# A nanobody against a Mycolicibacterium nuclear transport factor 2 family protein

The target, a nuclear transport factor 2 family protein from Mycolicibacterium: MHRQAGVPAAQSEIETFVAGWAQFWAAPGDASGVHDLVTDEVILNWPGATEPIRGRDAYAERLGAAVQLIPDLTLSVVDFAHRDGLLMLAWEARGTIGGELRRWPGVDRFRLHGTRSAETTVVFDTGAVAPAAPSPRR

The starting nanobody, numbered sequentially along its chain: QVQLVESGGGLVQPGRSLRLSCAASGYIFSRLVMAWYRQAPGKQRELVASILSEPATLYADSVKGRFTISRDNGKNTVYLQMNSLKPEDTAVYYCNVLGLDYWGQGTQVTVSS

Modelled complex:
């Protein structure tokens, strides 16, 4: 008897997701390509937001807004670790903000269903992208 | 801080093969998504293939079935096997971490009769 029901995403599914995530963020365009990385009912938790963003289209709109603010924005994978379908992916972002090319680190936590995220939590220091945001306090 | 050195380019006739290599240093190589790009004269640089692991590879449609990306994590090296080469494959080929914007000199591939 094989135990297949309830099994978290396999190693190959996690690696397929990471490769697809990296491909998306290397050239995000208008962010519509993120539809292939997330489930229909995906939840997105954004830094500083008090409410989650729900659904594939709203997810793409949020990422599209980020790309509109920083049109040359790209992210690359630095490292990742996973257990039981939970993926922690460390990244480095790059983009021009206020005429200066900047780099900043962050981490996404994903709960994967197959090769798609069902819940994404984005963590980075939003002060790293000033002055595109209100002046932060240190 | 990452150094990436491409090699293996050359002049070949259509239908022939070449194998490109990319030596990396100063990195935890096995966790990076590595990629080959190419840039033909007067064109934008384009992604050719990327690899995290053998089942986690992606290819541009123009090279599917002809090119194979692979890696040897013990040697910190990425390869691009290019079979059935066509004149439109002529370009400077670059390797990089997918999403980074630092570029080396690349290696020239010229496919001409």

All structures and binding outcomes here were predicted by computation, and none has been measured.

## The binder loops and the target helix

Frankly, F29E+L58R looked like an improvement in predicted binding over the starting design. In CDR2, L58 had rested against target Q23. The longer arginine lay along target A19, G20 and Q23 and hydrogen-bonded to Q23, suggesting that this stretch of helix suits a chain with a polar tip. Position 29 in CDR1 had no consistent contact before or after, and binder G99 lost its backbone hydrogen bond to target T74. Both substitutions were carried forward.

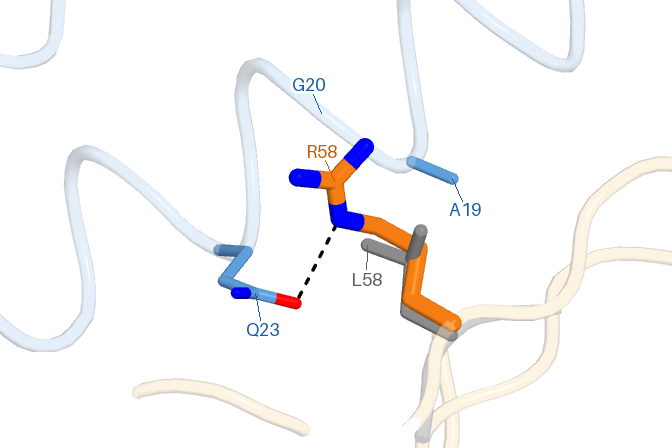
L58R beside target A19, G20 and Q23, with the old side chain gray, the new one orange and target residues blue. These views use one predicted model apiece and draw its polar contacts as dashes; the text counts only contacts that most of the models share.

With P55T+L98M, the binder's predicted hold tightened. P55 in CDR2 had leaned on target S12, whereas threonine offered a hydroxyl and hydrogen-bonded to target E15. In CDR3, methionine covered target A22, Q23 and A26, as leucine had. Binder G99 gained backbone hydrogen bonds to target T74 and R94, while binder D101 lost a salt bridge to R94. Either substitution could have contributed, and this variant became the best design so far.

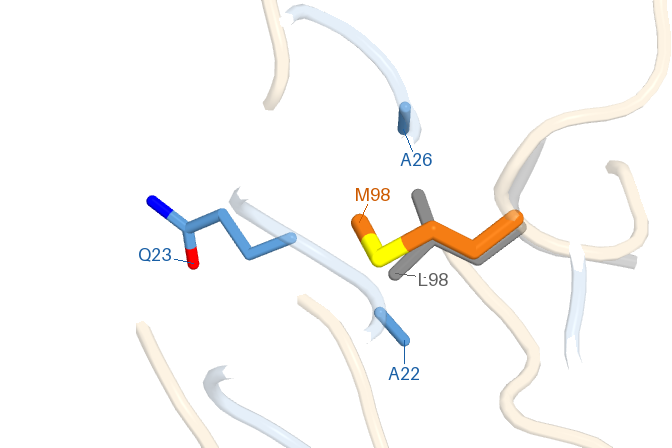
L98M beside target A22, Q23 and A26.

Introducing L52M+A56L brought a steep decline in predicted binding. In CDR2, L52 had nestled against target E15, V18 and F80, with A56 also touching E15. The variant could not be placed reliably on the target, so its contacts were unknown. A differently shaped chain at 52 or extra bulk at 56 may have spoiled a close fit, and neither was kept.

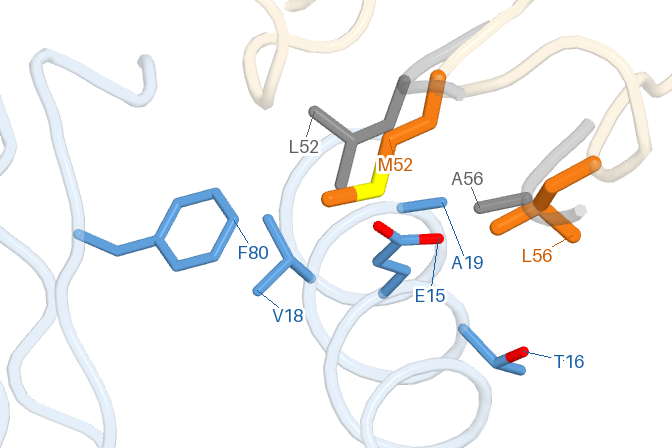
L52M and A56L with target E15, T16, V18, A19 and F80.

## CDR3 and CDR1 along the target strands

The next change was G99I+L100N, and the modelled hold was far looser. I99 touched target S76 and E92 but lacked glycine's backbone hydrogen bonds to T74 and R94. N100 lost leucine's faint contact with target S76 and R94. Although binder D101 regained its salt bridge, binder L32, V33 and T55 lost contact with target V78, A22 and E15, respectively. A side chain at 99 may have pushed the binder out of position. The pair was dropped.

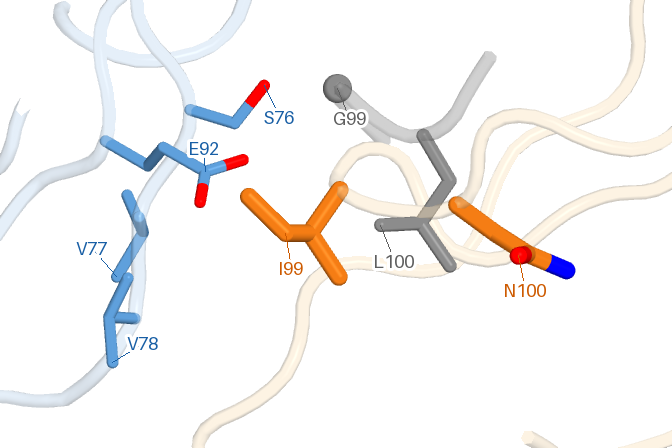
G99I and L100N with target S76, V77, V78 and E92, the old binder overlaid on the new pose.

R31F+T55G was likely a much weaker binder than the best design so far, by prediction, and was set aside. R31 in CDR1 had lain against target D79 and F80, forming a salt bridge with D79, and binder T55 had hydrogen-bonded to target E15. Neither replacement side chain could supply those polar interactions, which may explain why no dependable binding position emerged.

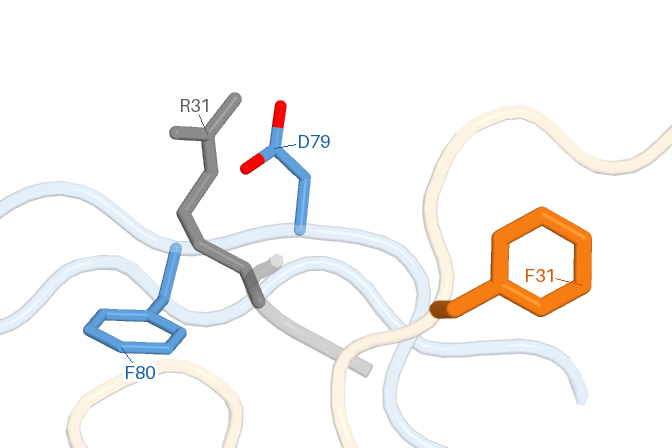
R31F near target D79 and F80, with the variant overlaid on the earlier design's pose.

The call for R31V+M98F was that predicted binding fell sharply. Valine still touched target F80 but gave up the salt bridge to D79. Phenylalanine covered target A22, Q23 and A26, as methionine had, yet binder G99 lost its backbone hydrogen bonds and binder L32 left target V78. The missing charge, the rigid ring or both may have been responsible. R31 and M98 stayed.

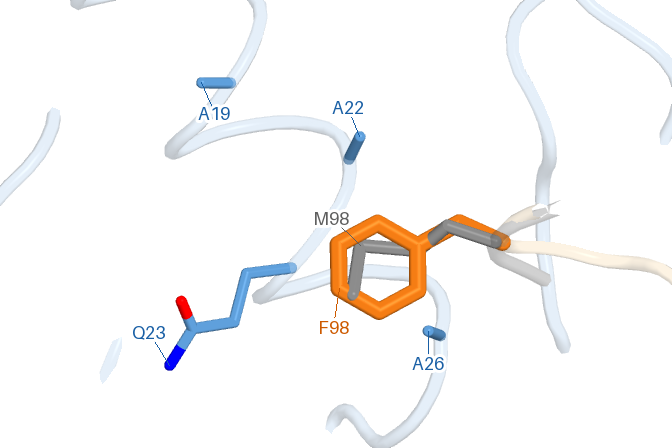
M98F beside target A19, A22, Q23 and A26.

L32I+S53N looked like a step backward in predicted affinity and was not retained. Isoleucine in CDR1 met target V78 just as leucine had, and asparagine in CDR2 preserved serine's hydrogen bond to target E15. These contacts did not explain the decline.

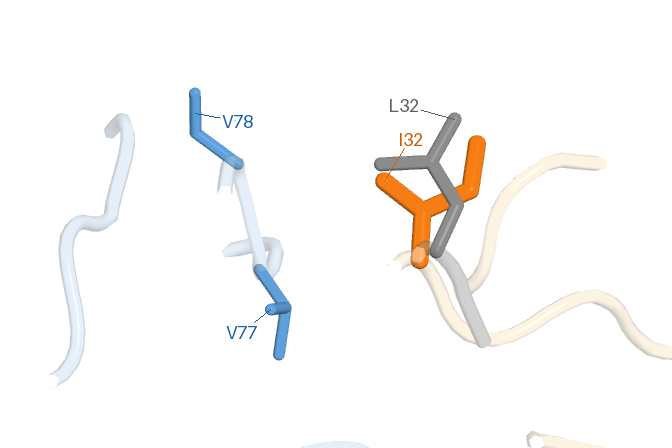
L32I beside target V77 and V78.

With A56Y+G99L, the computed hold loosened greatly, and the variant was discarded. No trustworthy arrangement of the complex was found. Both substitutions put bulk where a very small residue had approached the target: A56 against target E15, and G99 with its backbone bonded to target T74 and R94. Crowding at either site was a plausible cause.

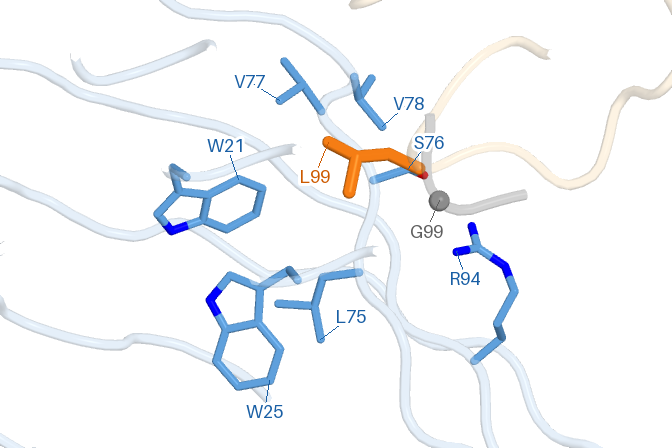
G99L near target W21, W25, L75, S76, V77, V78 and R94, with the variant overlaid on the earlier design's pose.

Introducing S50A+G99Q produced a large drop in predicted binding, so neither was adopted. The binder settled in a different position. Residue 50 in CDR2 now brushed target L69 instead of Q23, while Q99 hydrogen-bonded to target W46 through its own backbone and to the backbone of target T126, which it also lay against. New hydrogen bonds in another pose evidently did not make up for leaving the original site.

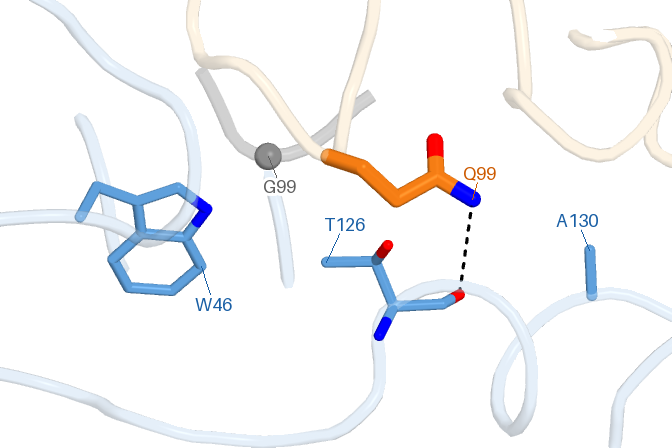
G99Q with target W46, T126 and A130, the old binder overlaid on the new pose.

## Helix contacts and neighbouring CDR1 positions

For S53R+R58T, the predicted effect was a much looser hold, and the pair was rejected. The model gave no reliable placement. Arginine at 53 could in principle pair with target E15, but it is far larger than the serine that had bonded there. Threonine at 58 was probably too short to reproduce arginine's reach across target A19, G20 and Q23.

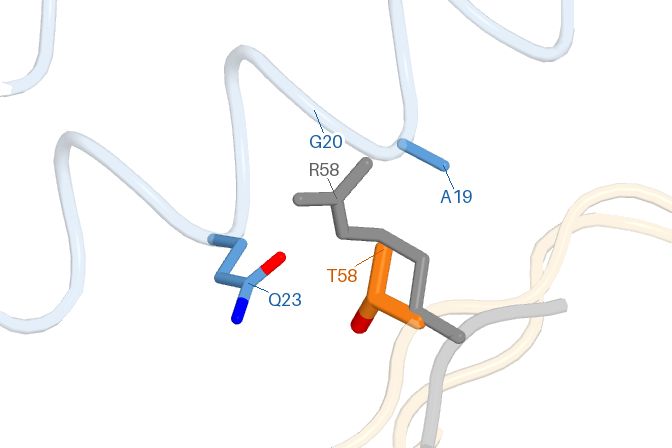
R58T beside target A19, G20 and Q23.

L32R+G99E was predicted to bind far more weakly than the best design so far and went no further. Its position on the target was unresolved. Arginine put a charge where binder L32 had met the hydrophobic target V78, and glutamate added both bulk and charge at 99. Having already seen three side chains at 99 accompany large losses, one could reasonably suspect the loss of glycine.

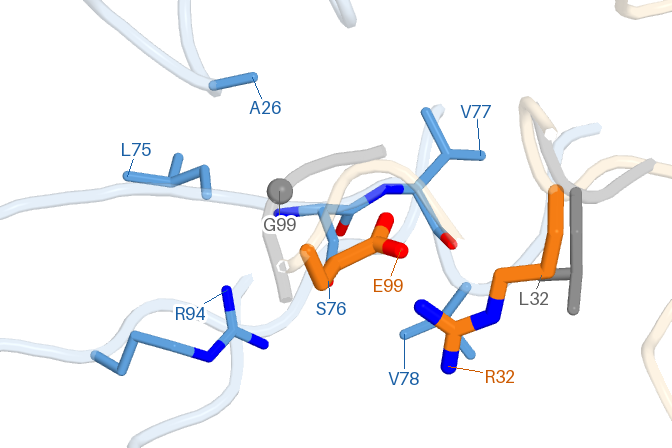
G99E and L32R near target A26, L75, S76, V77, V78 and R94, with the variant overlaid on the earlier design's pose.

For V33P+R58M, the computed verdict was that binding was sharply down, with no credible pose. V33 in CDR1 had touched target A22, and proline, which restricts the backbone and lacks an amide hydrogen, may have distorted that segment. Methionine at 58 offered length but lacked arginine's hydrogen-bonding tip for target Q23. Neither was carried forward.

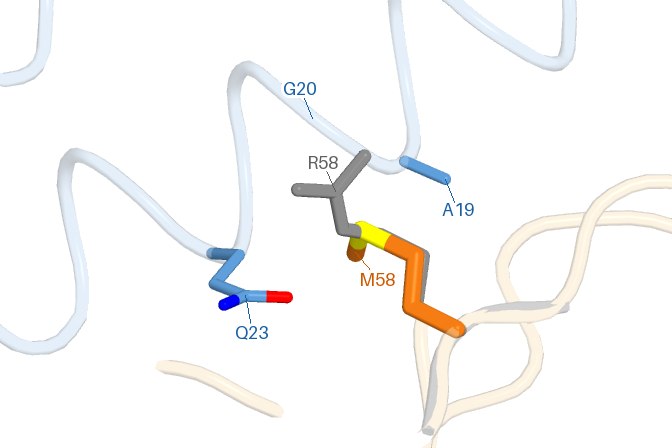
R58M near target A19, G20 and Q23, with the variant overlaid on the earlier design's pose.

## Around target S76, V78 and R94

L32S+L100K looked like an improvement in modelled binding. L100 in CDR3 had only grazed target S76 and R94. Lysine lay against S76, hydrogen-bonded to it and formed a salt bridge with target E92, a chemically better match for this polar strand surface. S32 merely skimmed target V77, but binder E29 took up the contact with V78. Binder D101 recovered its salt bridge to target R94, while G99 lost its bond to that residue. Lysine was the likelier contributor, though it was not tested alone. This variant became the best design so far.

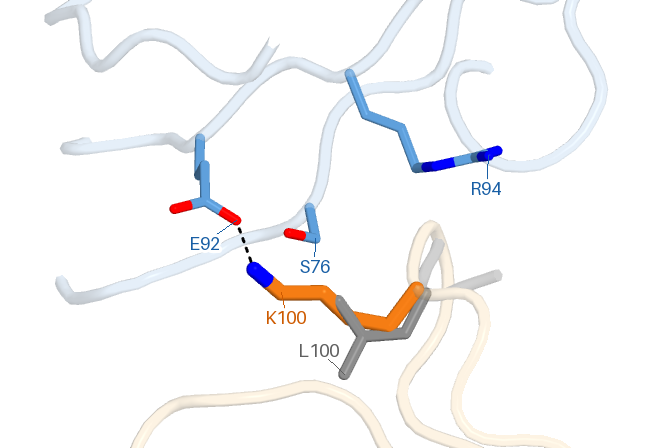
L100K beside target S76, E92 and R94.

With L52I+D101S, the predicted hold loosened, and both were left behind. Isoleucine kept contact with target V18 and F80 but exchanged E15 for A19, and neighbouring binder S53 lost its hydrogen bond to E15. In CDR3, S101 reduced the salt bridge with target R94 to a hydrogen bond. A new contact between binder V33 and target V77 apparently did not offset these losses.

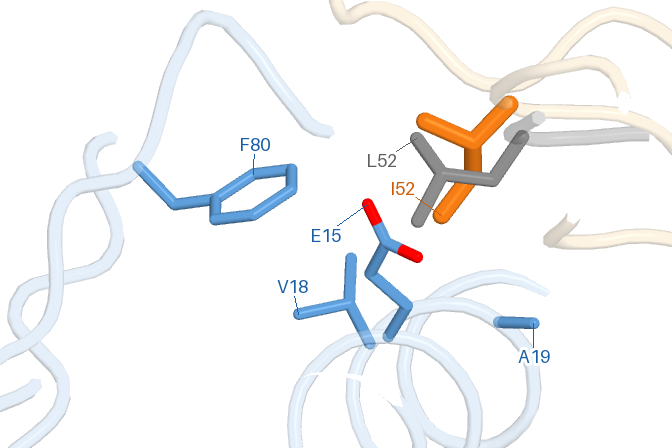
L52I beside target E15, V18, A19 and F80.

Introducing S32N+G99W caused a severe decline in expected binding, leaving the best design so far unchanged. No convincing complex was modelled. Binder S32 had only a marginal contact with target V77 to lose, whereas G99 had held its backbone close to target T74. Tryptophan probably could not fit there, consistent with the other replacements of this glycine.

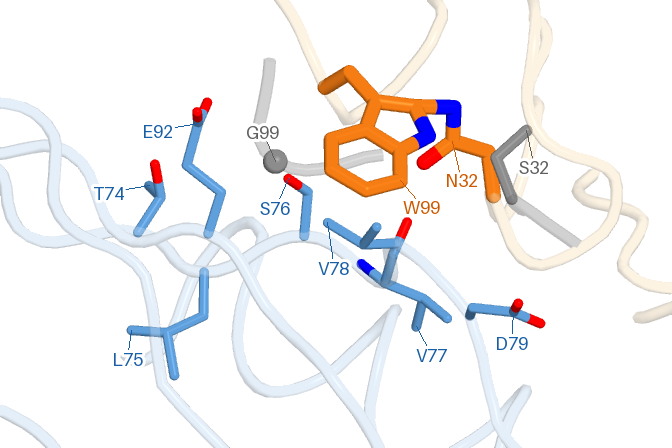
G99W and S32N near target T74, L75, S76, V77, V78, D79 and E92, with the variant overlaid on the earlier design's pose.

## The helix face and target D79 and F80

The change A56I+M98I gave a far looser hold in the prediction and was not kept. I56 touched target T16 as well as E15, and I98 met the same A22, Q23 and A26 as methionine. The contacts alone did not account for so large a loss. Isoleucine branches right next to the backbone, which may have fitted poorly at either position.

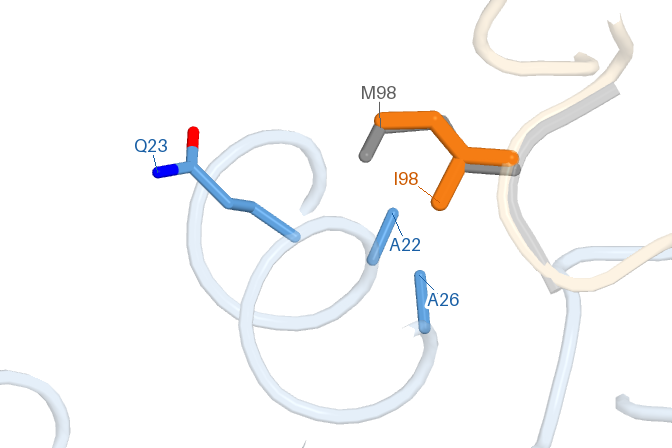
M98I beside target A22, Q23 and A26.

L52E+R58T was computed to be much weaker than the best design so far, had no dependable pose and was dropped. Glutamate put a negative charge where leucine had met the hydrophobic target V18 and F80, close to the already negative E15. Threonine again removed the long side chain that had bonded to target Q23. Either could have been costly.

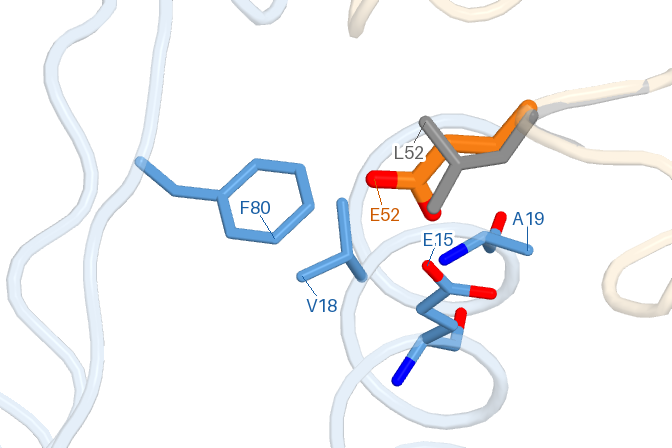
L52E near target E15, V18, A19 and F80, with the variant overlaid on the earlier design's pose.

The call for R31H+D101H was that predicted binding went down. H31 retained contact with target D79 and F80, including a hydrogen bond to the F80 backbone, but had only a hydrogen bond to D79 in place of the salt bridge. H101 touched target R94 and hydrogen-bonded to T74, likewise losing a salt bridge. Binder E29 also left target V78 and sat near the like-charged D79. Poorer charge pairing probably explained the decline, and the pair was not adopted.

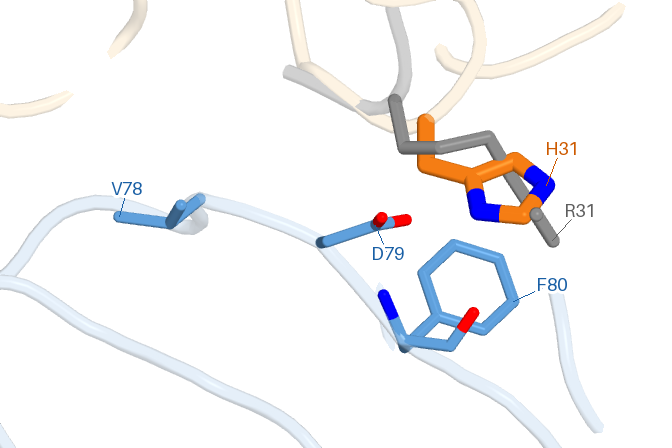
R31H beside target V78, D79 and F80.

## What this target wants from a binder

The best design overall carried F29E+L32S+P55T+L58R+L98M+L100K. It was predicted to bind far better than the starting nanobody, with a confidently modelled interface.

Its sequence: QVQLVESGGGLVQPGRSLRLSCAASGYIESRSVMAWYRQAPGKQRELVASILSETATRYADSVKGRFTISRDNGKNTVYLQMNSLKPEDTAVYYCNVMGKDYWGQGTQVTVSS

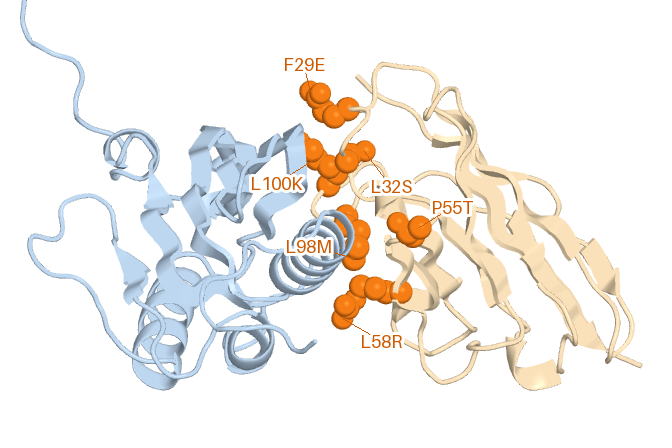
The whole final complex, with the target pale blue, the binder pale orange and side chains that differ from the start shown as orange spheres.

Substitutions were always tested in pairs, so preferences at single positions are inferences. Along the helix, the predictions favored binder L52 against target V18 and F80, small hydroxyl-bearing S53 and T55 bonding to target E15, and a small A56 beside them. They also favored the long, polar-tipped R58 at target A19 and Q23 and the flexible M98 over target A22, Q23 and A26, supported by binder V33 on A22 and framework L47 on Q23.

On the strands, the predictions favored complementary charges: binder R31 with target D79, K100 with target E92, and D101 with target R94. Between these, glycine at binder position 99 appeared to let the backbone approach target T74. A hydrophobic residue at binder position 32 was dispensable in a design where E29 covered target V78.

The predictions argued most consistently against any side chain at 99. They also disfavored variants that added bulk at 56, replaced L52 or R58, put a ring or a branch next to the backbone at 98, or removed the charge at 31 or 101.